A proline in a short helical stretch is the most distinctive residue of the site examined here, which also holds leucines, other nonpolar side chains, lysines and glutamates. The target was an SRPBCC family protein from Ignavibacteriota, possibly a single domain of it, and the binder was a helical minibinder of 79 residues.

Target sequence: MENGKMFNIKSEQIIKLPIEKVFSFFERPENLSLITPKWLKFNILTPEPLVMKSGAIFDYQIKIFGIPNRWKTLITDYDPPYKFVDEQAKGPYKKWIHTHTFEKIEGGTLVTDNVDYDLYGGAAAKIINEIYIKHSVKSIFTYRSKVLNEILTPELSDSLLVSENQVIVQS

Starting binder: SEEELEEKLDRMVAAMRVNMPILVEDAKKLGKKGEKIVKKFDKEYKKNEKKLKKMSAKKLKKFYKKFSKVKRKIRKLQQ

Folding the sequences together gives this model.
Amino acid sequence: MENGKMFNIKSEQIIKLPIEKVFSFFERPENLSLITPKWLKFNILTPEPLVMKSGAIFDYQIKIFGIPNRWKTLITDYDPPYKFVDEQAKGPYKKWIHTHTFEKIEGGTLVTDNVDYDLYGGAAAKIINEIYIKHSVKSIFTYRSKVLNEILTPELSDSLLVSENQVIVQS
Amino acid sequence: SEEELEEKLDRMVAAMRVNMPILVEDAKKLGKKGEKIVKKFDKEYKKNEKKLKKMSAKKLKKFYKKFSKVKRKIRKLQQ
Repeated sequence: MENGKMFNIKSEQIIKLPIEKVFSFFERPENLSLITPKWLKFNILTPEPLVMKSGAIFDYQIKIFGIPNRWKTLITDYDPPYKFVDEQAKGPYKKWIHTHTFEKIEGGTLVTDNVDYDLYGGAAAKIINEIYIKHSVKSIFTYRSKVLNEILTPELSDSLLVSENQVIVQS
Repeated sequence: SEEELEEKLDRMVAAMRVNMPILVEDAKKLGKKGEKIVKKFDKEYKKNEKKLKKMSAKKLKKFYKKFSKVKRKIRKLQQ
């Protein structure tokens, strides 16, 4: 792998809520498990209270094929309600830098996830990324987007109650 | 299908867990009237929040229906 060149994945999503409420959701690490795919078995090891700030460290556990893997995250930038950055301090990646940005727009908030990552494995890293890792990371963000559309968009959460012949409660 | 039902129930749990802190905060901003609307359900929610995934489908749907009614009342008051 050439120096200074990392793999990158970017995801954008509009959430129809004010920026302060959207940022408030994302800045709470305990909320991340709610939008993480079940197959990762994401579990926060750091005891409460979980306070996001520059320099904060959070420990997570994920399971890959039933085997626990530890992940230590460092918050390197915290600029509410616009931005925070988390970086892998210890974990399976050589580098993992995840930038979360929030922009006030007409009708809601634009949330951008930008992940820059690097892999062990030298020349083979490109092949491993193209076959497996890139798709796994994309699937995590696809799942995240789906769940956020269902739980942070009030109109969609009411659809969870609707079945045949139900009376719909109006606001 | 059974898989669709399980996914739907999981989303009900997630929606309540995500929105209850927001709903309580919104209710406080509306003063005593808002706080009165949310008080009974917030107490019931806190008693059950760790058990939501262990509830039967029928019980969870009923619980979620209460949540939805409280949420709608707060949204109406915010208008």

All structures and effects on binding described here were predicted by computer, and none was measured in a laboratory. A script chose the substitutions, which were always in the binder, and each variant was compared with the incumbent, the best design up to that point. The starting design could not be placed on the target with confidence.

## Variant 1: K8F + R75E

K8 in binder helix 1 became aromatic, and R75 in helix 3 had its charge reversed. Neither had a reliable target partner. The variant ranked about level with the starting design, which remained the incumbent. Its position on the target was just as uncertain.

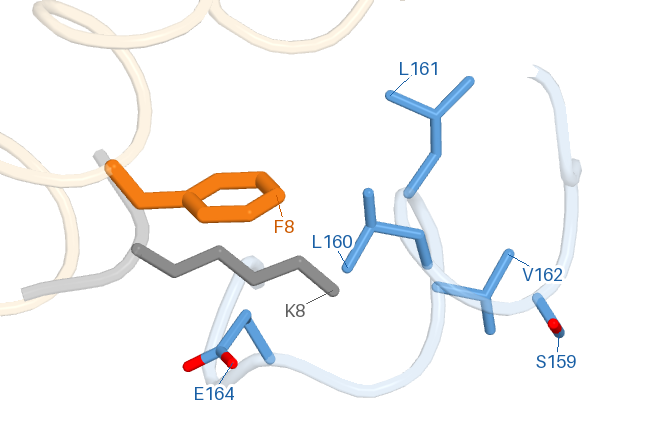
K8F near target L160, L161 and V162, with the old side chain in gray, the new one in orange and target residues in blue. Dashes in these pictures mark polar contacts in a single prediction; only those that persist from model to model count as bonds in the text.

## Variant 2: A14M

A14 in helix 1, which had no established contacts, was replaced by the longer methionine. The score was essentially unchanged, and the substitution was dropped. The added nonpolar surface did not produce a dependable binding mode.

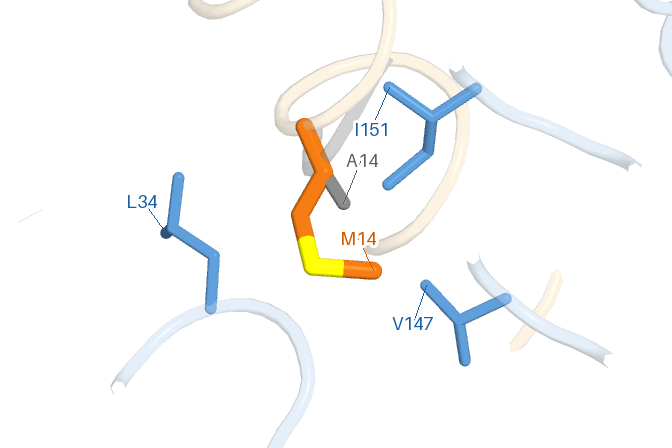
A14M with target L34, V147 and I151.

## Variant 3: E7W + Q78R

Tryptophan replaced E7 in helix 1, and arginine replaced Q78 at the end of helix 3. No contacts could be assigned to either original residue. This pair also scored on a par with the starting design and was not kept. The placement remained unresolved.

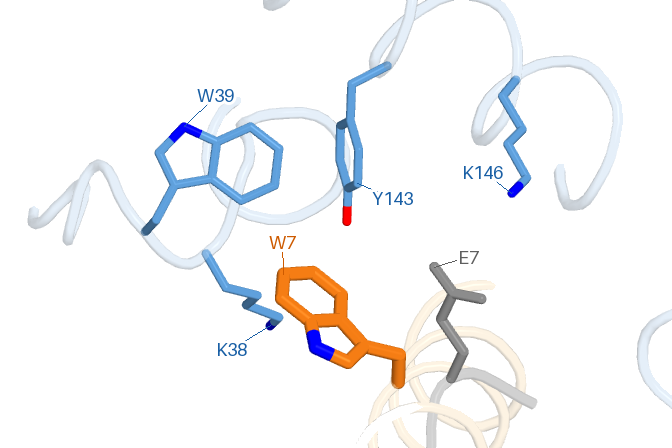
E7W beside target K38, W39, Y143 and K146.

## Variant 4: K8E

This substitution reversed the charge of K8 in helix 1, still without a known partner. The variant ranked higher and became the incumbent. The binder now took up a defined position, although E8 itself made no persistent contact with the target. Contacts therefore did not explain the gain, which may have come indirectly from the altered charge of the helix.

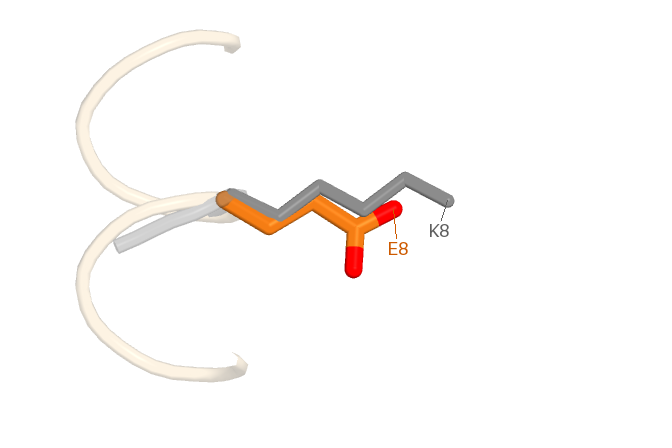
K8E with the old binder laid onto the new pose and no target residue near enough to draw.

## Variant 5: S68V + K71L

Two polar residues of helix 3 became nonpolar. S68 had no consistent partner, while K71 lay against target P154. The variant scored far above the incumbent and replaced it.

L71 packed against target P154 and E155, and V68 grazed both. The binder shifted: A14 met target I151, A15 met target P154, and R11 approached the like-charged target K146. Binder E3 and E7 lost contacts with target K38, and E7 also left target Y143. Nonpolar side chains probably suited the proline ring better, though the credit could not be divided between them.

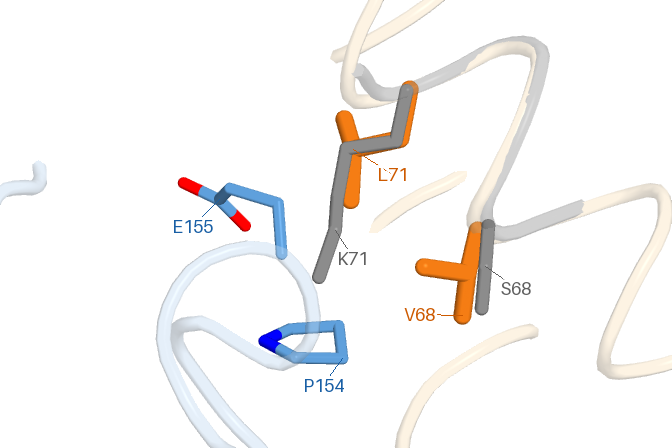
S68V + K71L at target P154 and E155, with the old binder laid onto the new pose.

## Variant 6: Y64A + L71F

In helix 3, Y64, which rested on target L160, was cut back to alanine, and L71, on target P154 and E155, was enlarged to phenylalanine. The result ranked far lower and was discarded. No reliable placement survived. Loss of the tyrosine ring, crowding at the proline or both could have been responsible.

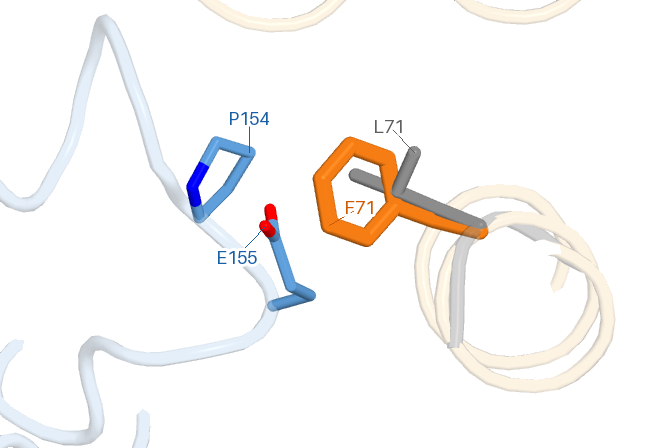
L71F at target P154 and E155, with the variant laid onto the earlier design's pose.

## Variant 7: N19Y + L71F

N19 in helix 1 hydrogen-bonded to the backbone of target I151 and touched target P154. It became tyrosine, while L71, on target P154 and E155, again became phenylalanine. The variant fell far below the incumbent and was rejected.

Y19 bonded to the backbone of target T153 and packed on that residue, and both new rings lay against target L156. The binder moved, bringing D10 and V13 onto target L34 but pulling A15 and F67 off target P154. The larger side chains appeared to displace it from the proline.

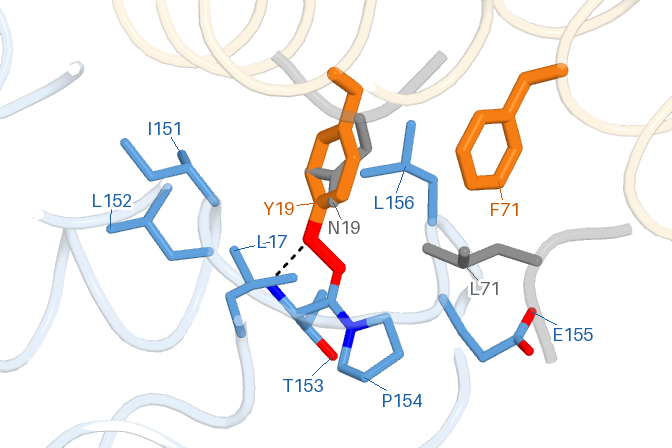
N19Y + L71F around target I151, T153, P154, E155 and L156.

## Variant 8: A15E + L71M

Glutamate replaced A15, which sat against target I151 and P154, and methionine replaced L71, on target P154 and E155. This combination scored far lower and was not retained. The model no longer settled on a binding mode. A carboxylate pressed against nonpolar residues was a plausible cause, but the more flexible methionine may have contributed.

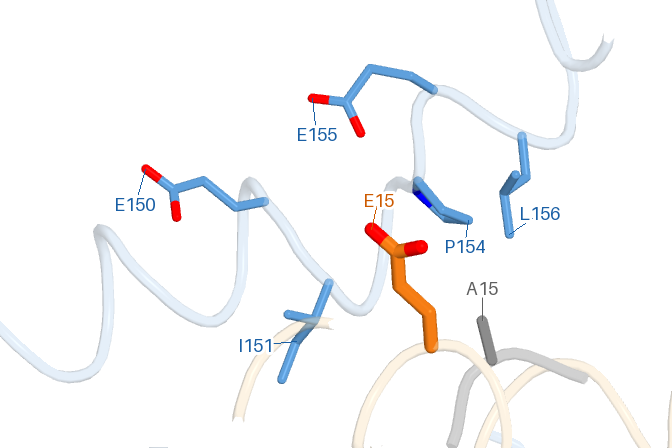
A15E among target E150, I151, P154 and E155.

## Variant 9: N19G + R75Y

Glycine removed the N19 side chain, which engaged target P154 and the backbone of target I151. Tyrosine replaced R75, which formed a salt bridge with target E155. The variant ranked far below the incumbent, which stayed in place. Its placement was uncertain. Tyrosine cannot supply the positive charge, and glycine tends to destabilize helices, so either could have mattered.

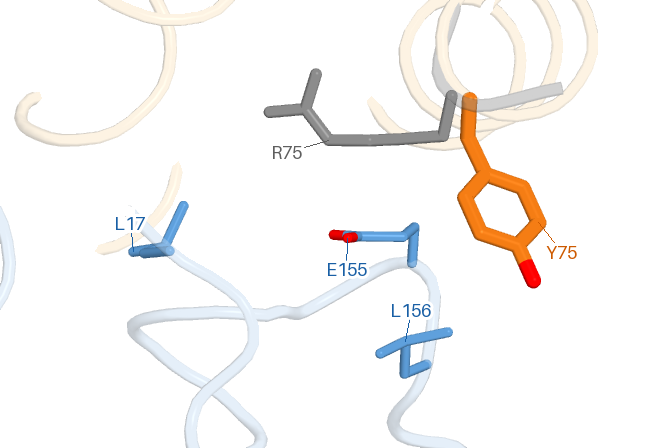
R75Y near target L17, E155 and L156, with the variant laid onto the earlier design's pose.

## Variant 10: M12V + V18I

In helix 1, M12, which touched target L160, was shortened, and V18, on target F25, was lengthened. The pair scored below the incumbent and was dropped. I18 still packed on target F25, whereas V12 had no lasting contact. The shorter reach at position 12 may have caused the decline, although it was not tested alone.

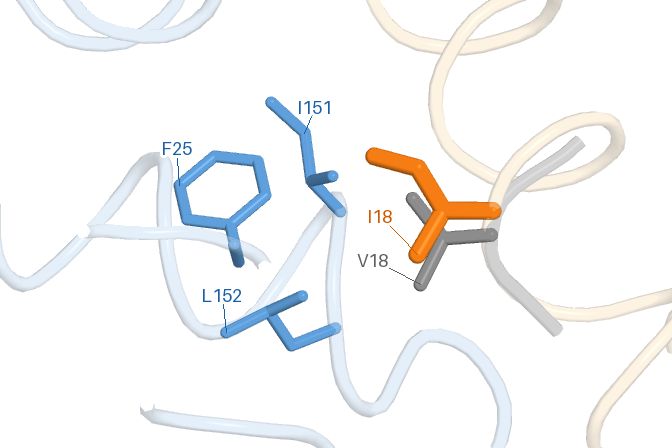
V18I with target F25, I151 and L152.

## Variant 11: I22D + R75W

I22 in helix 1, lying against target L17 and K21, became aspartate, and R75, paired with target E155, became tryptophan. The variant ranked far lower and was set aside. It could not be positioned with confidence. The likely costs were a charge introduced beside a leucine and the loss of the salt bridge.

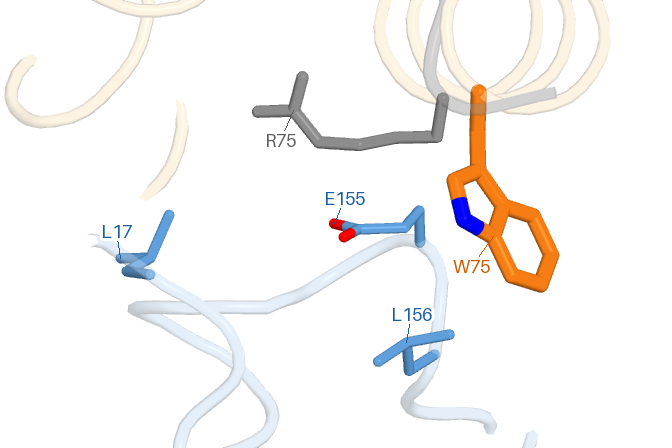
R75W near target L17, E155 and L156, with the variant laid onto the earlier design's pose.

## Variant 12: D10E + N19R

Two side chains of helix 1 were lengthened. D10 had no stable partner, and N19 contacted target P154 and the backbone of target I151. The variant scored above the incumbent and took its place.

E10 formed a salt bridge with target K38. R19 packed on target L17 and L152, hydrogen-bonded to the L152 backbone and paired with target E155. In helix 3, V68 settled on target E155 and R75 reached target L156 and the backbone of target K16, while F67 loosened from target P154. Longer side chains reaching opposite charges probably helped, but neither substitution was isolated.

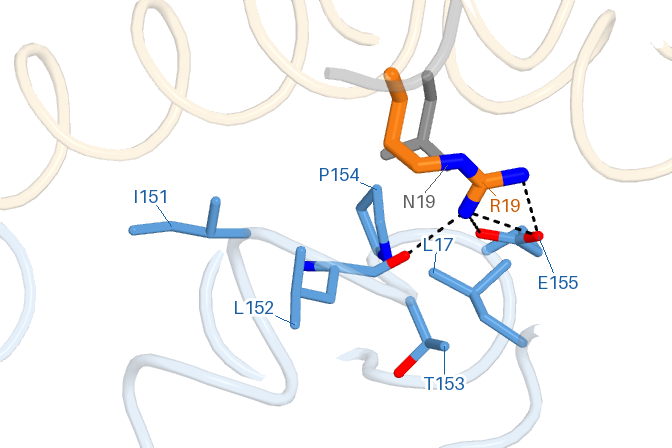
N19R with target L17, L152, P154 and E155.

## Variant 13: R19W + R75K

Both arginines that paired with target E155 were replaced. R19 also engaged target L17 and L152, and R75 engaged target K16 and L156. The variant scored far below the incumbent and was discarded.

W19 kept the packing and backbone hydrogen bond and added target P154, while K75 merely rested on target E155. Both salt bridges disappeared, as did the one between binder E25 and target K21. Extra packing apparently could not compensate, and lysine did not reproduce the contacts of arginine despite its charge.

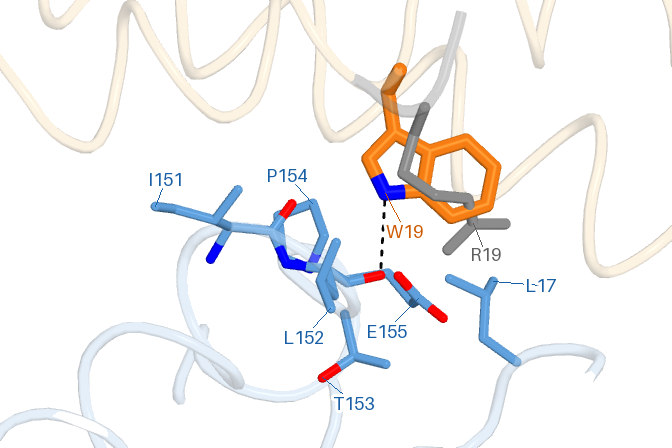
R19W with target L17, L152, P154 and E155.

## Variant 14: A15F + V18L

Larger nonpolar residues replaced A15, on target I151, and V18, on target F25 and I151. The variant ranked far lower, leaving the incumbent unchanged.

F15 touched target I151 and S157, and L18 touched target L17, F25 and L152. The binder shifted, and E6 paired with target K38, but A14 left target I151 and R19 lost its packing on target L17 and L152. The added bulk probably pushed helix 1 out of a close fit.

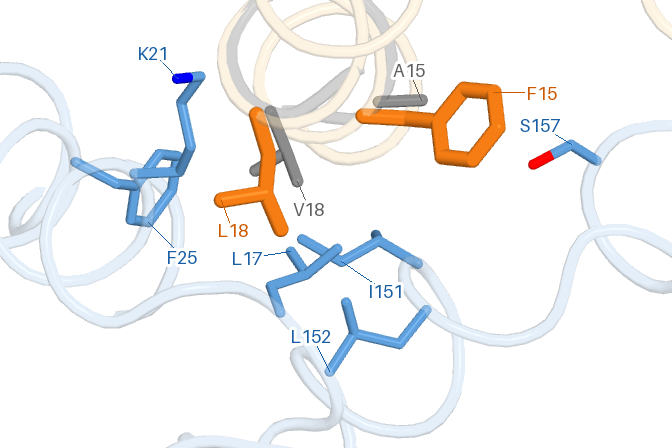
A15F + V18L among target L17, F25, I151, L152 and S157, with the old binder laid onto the new pose.

## Variant 15: E25D

Binder E25 in helix 1, salt-bridged to target K21, was shortened by one carbon. Its rank hardly moved, and the incumbent was retained. D25 formed the same salt bridge, suggesting that the flexible lysine could accommodate either acid.

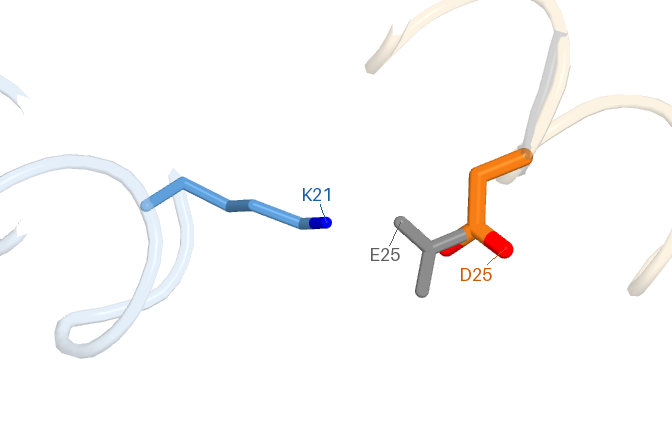
E25D with target K21.

## Variant 16: E8Y + Y64E

E8, which lacked a regular partner, became tyrosine, and Y64, which brushed target E150 and P154, became glutamate. The variant scored far lower and was rejected. No dependable binding mode remained. It undid the earlier gain at position 8 and may have set an acid near target E150, but the slight original contacts left the cause unclear.

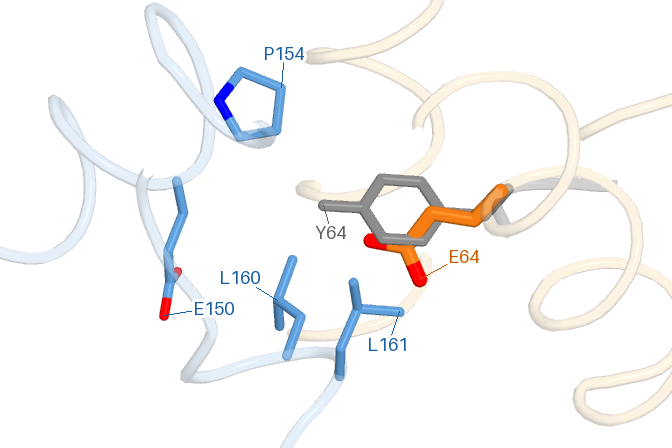
Y64E near target E150, P154, L160 and L161, with the variant laid onto the earlier design's pose.

## Variant 17: R11V

Valine replaced R11 in helix 1, which packed on target V147 and E150, formed a salt bridge with E150 and lay close to target K146. The variant ranked about even with the incumbent and was not adopted. V11 retained only the packing on target E150. Relief of the repulsion from the lysine may have offset the lost salt bridge.

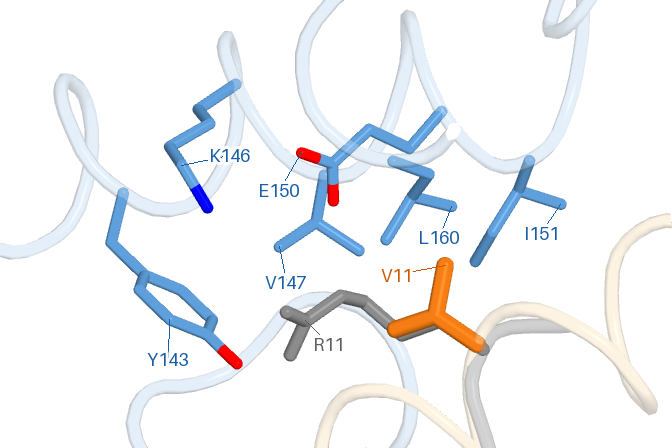
R11V with target K146, V147 and E150.

## Variant 18: I22V + F67M

I22, which lay along target K21, was trimmed to valine, and F67 in helix 3, only just touching target P154, became methionine. The variant ranked far below the incumbent and was dropped. It had no trustworthy placement. These modest contacts did not explain so large a loss, and packing within the binder may have been disturbed.

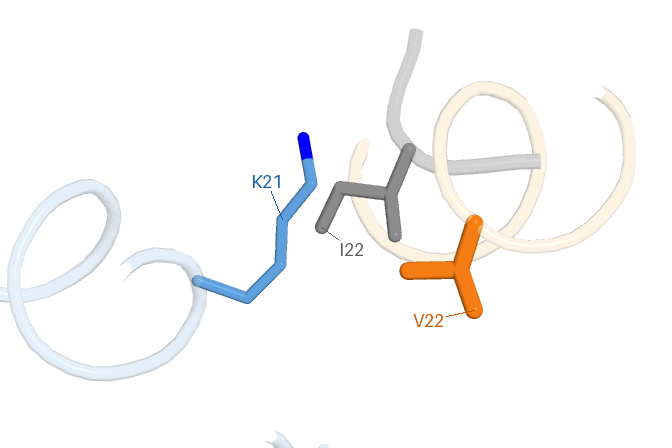
I22V with target K21.

## The final design

Variant 12 was the best design overall, carrying K8E + D10E + N19R + S68V + K71L. It ranked far higher than the starting design, and its interface, formed by helices 1 and 3, was predicted with confidence.

Final binder: SEEELEEELERMVAAMRVRMPILVEDAKKLGKKGEKIVKKFDKEYKKNEKKLKKMSAKKLKKFYKKFVKVLRKIRKLQQ

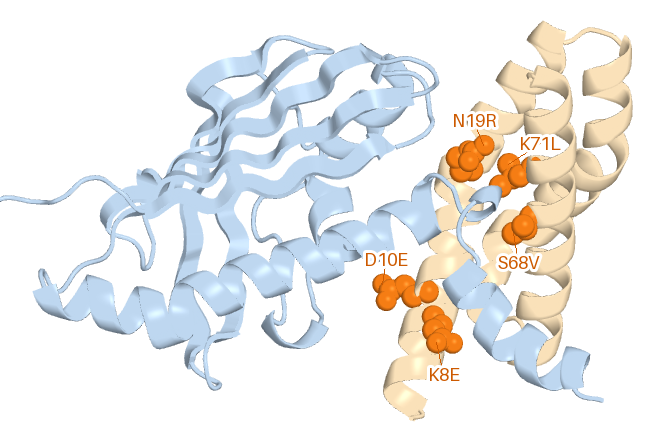
The final complex, with the target in pale blue, the binder in pale orange and side chains that differ from the start as orange spheres.

## What the target wants from a binder

The predictions favored compact nonpolar residues along helix 1: A14 and A15 against target I151, V18 against target F25 and I151, and I22 along target K21. On helix 3, they favored V68 and L71 over target P154 and E155.

Complementary charges surrounded this packing. Arginines at binder positions 19 and 75 each paired with target E155 and hydrogen-bonded to the target backbone, and binder R72 bonded to the backbone of that glutamate. Glutamate at position 10 met target K38, and either acid at position 25 served target K21. Glutamate was also favored at position 8 despite making no steady contact, while position 11 tolerated valine.

The predictions disfavored variants that enlarged position 15, put an acid at 15 or 22, exchanged L71 for phenylalanine or methionine, or removed the arginines once they were paired with target E155. Variants lacking M12, Y64 or F67 also ranked lower. Each of these losses involved two substitutions, so the individual cautions remain inferences.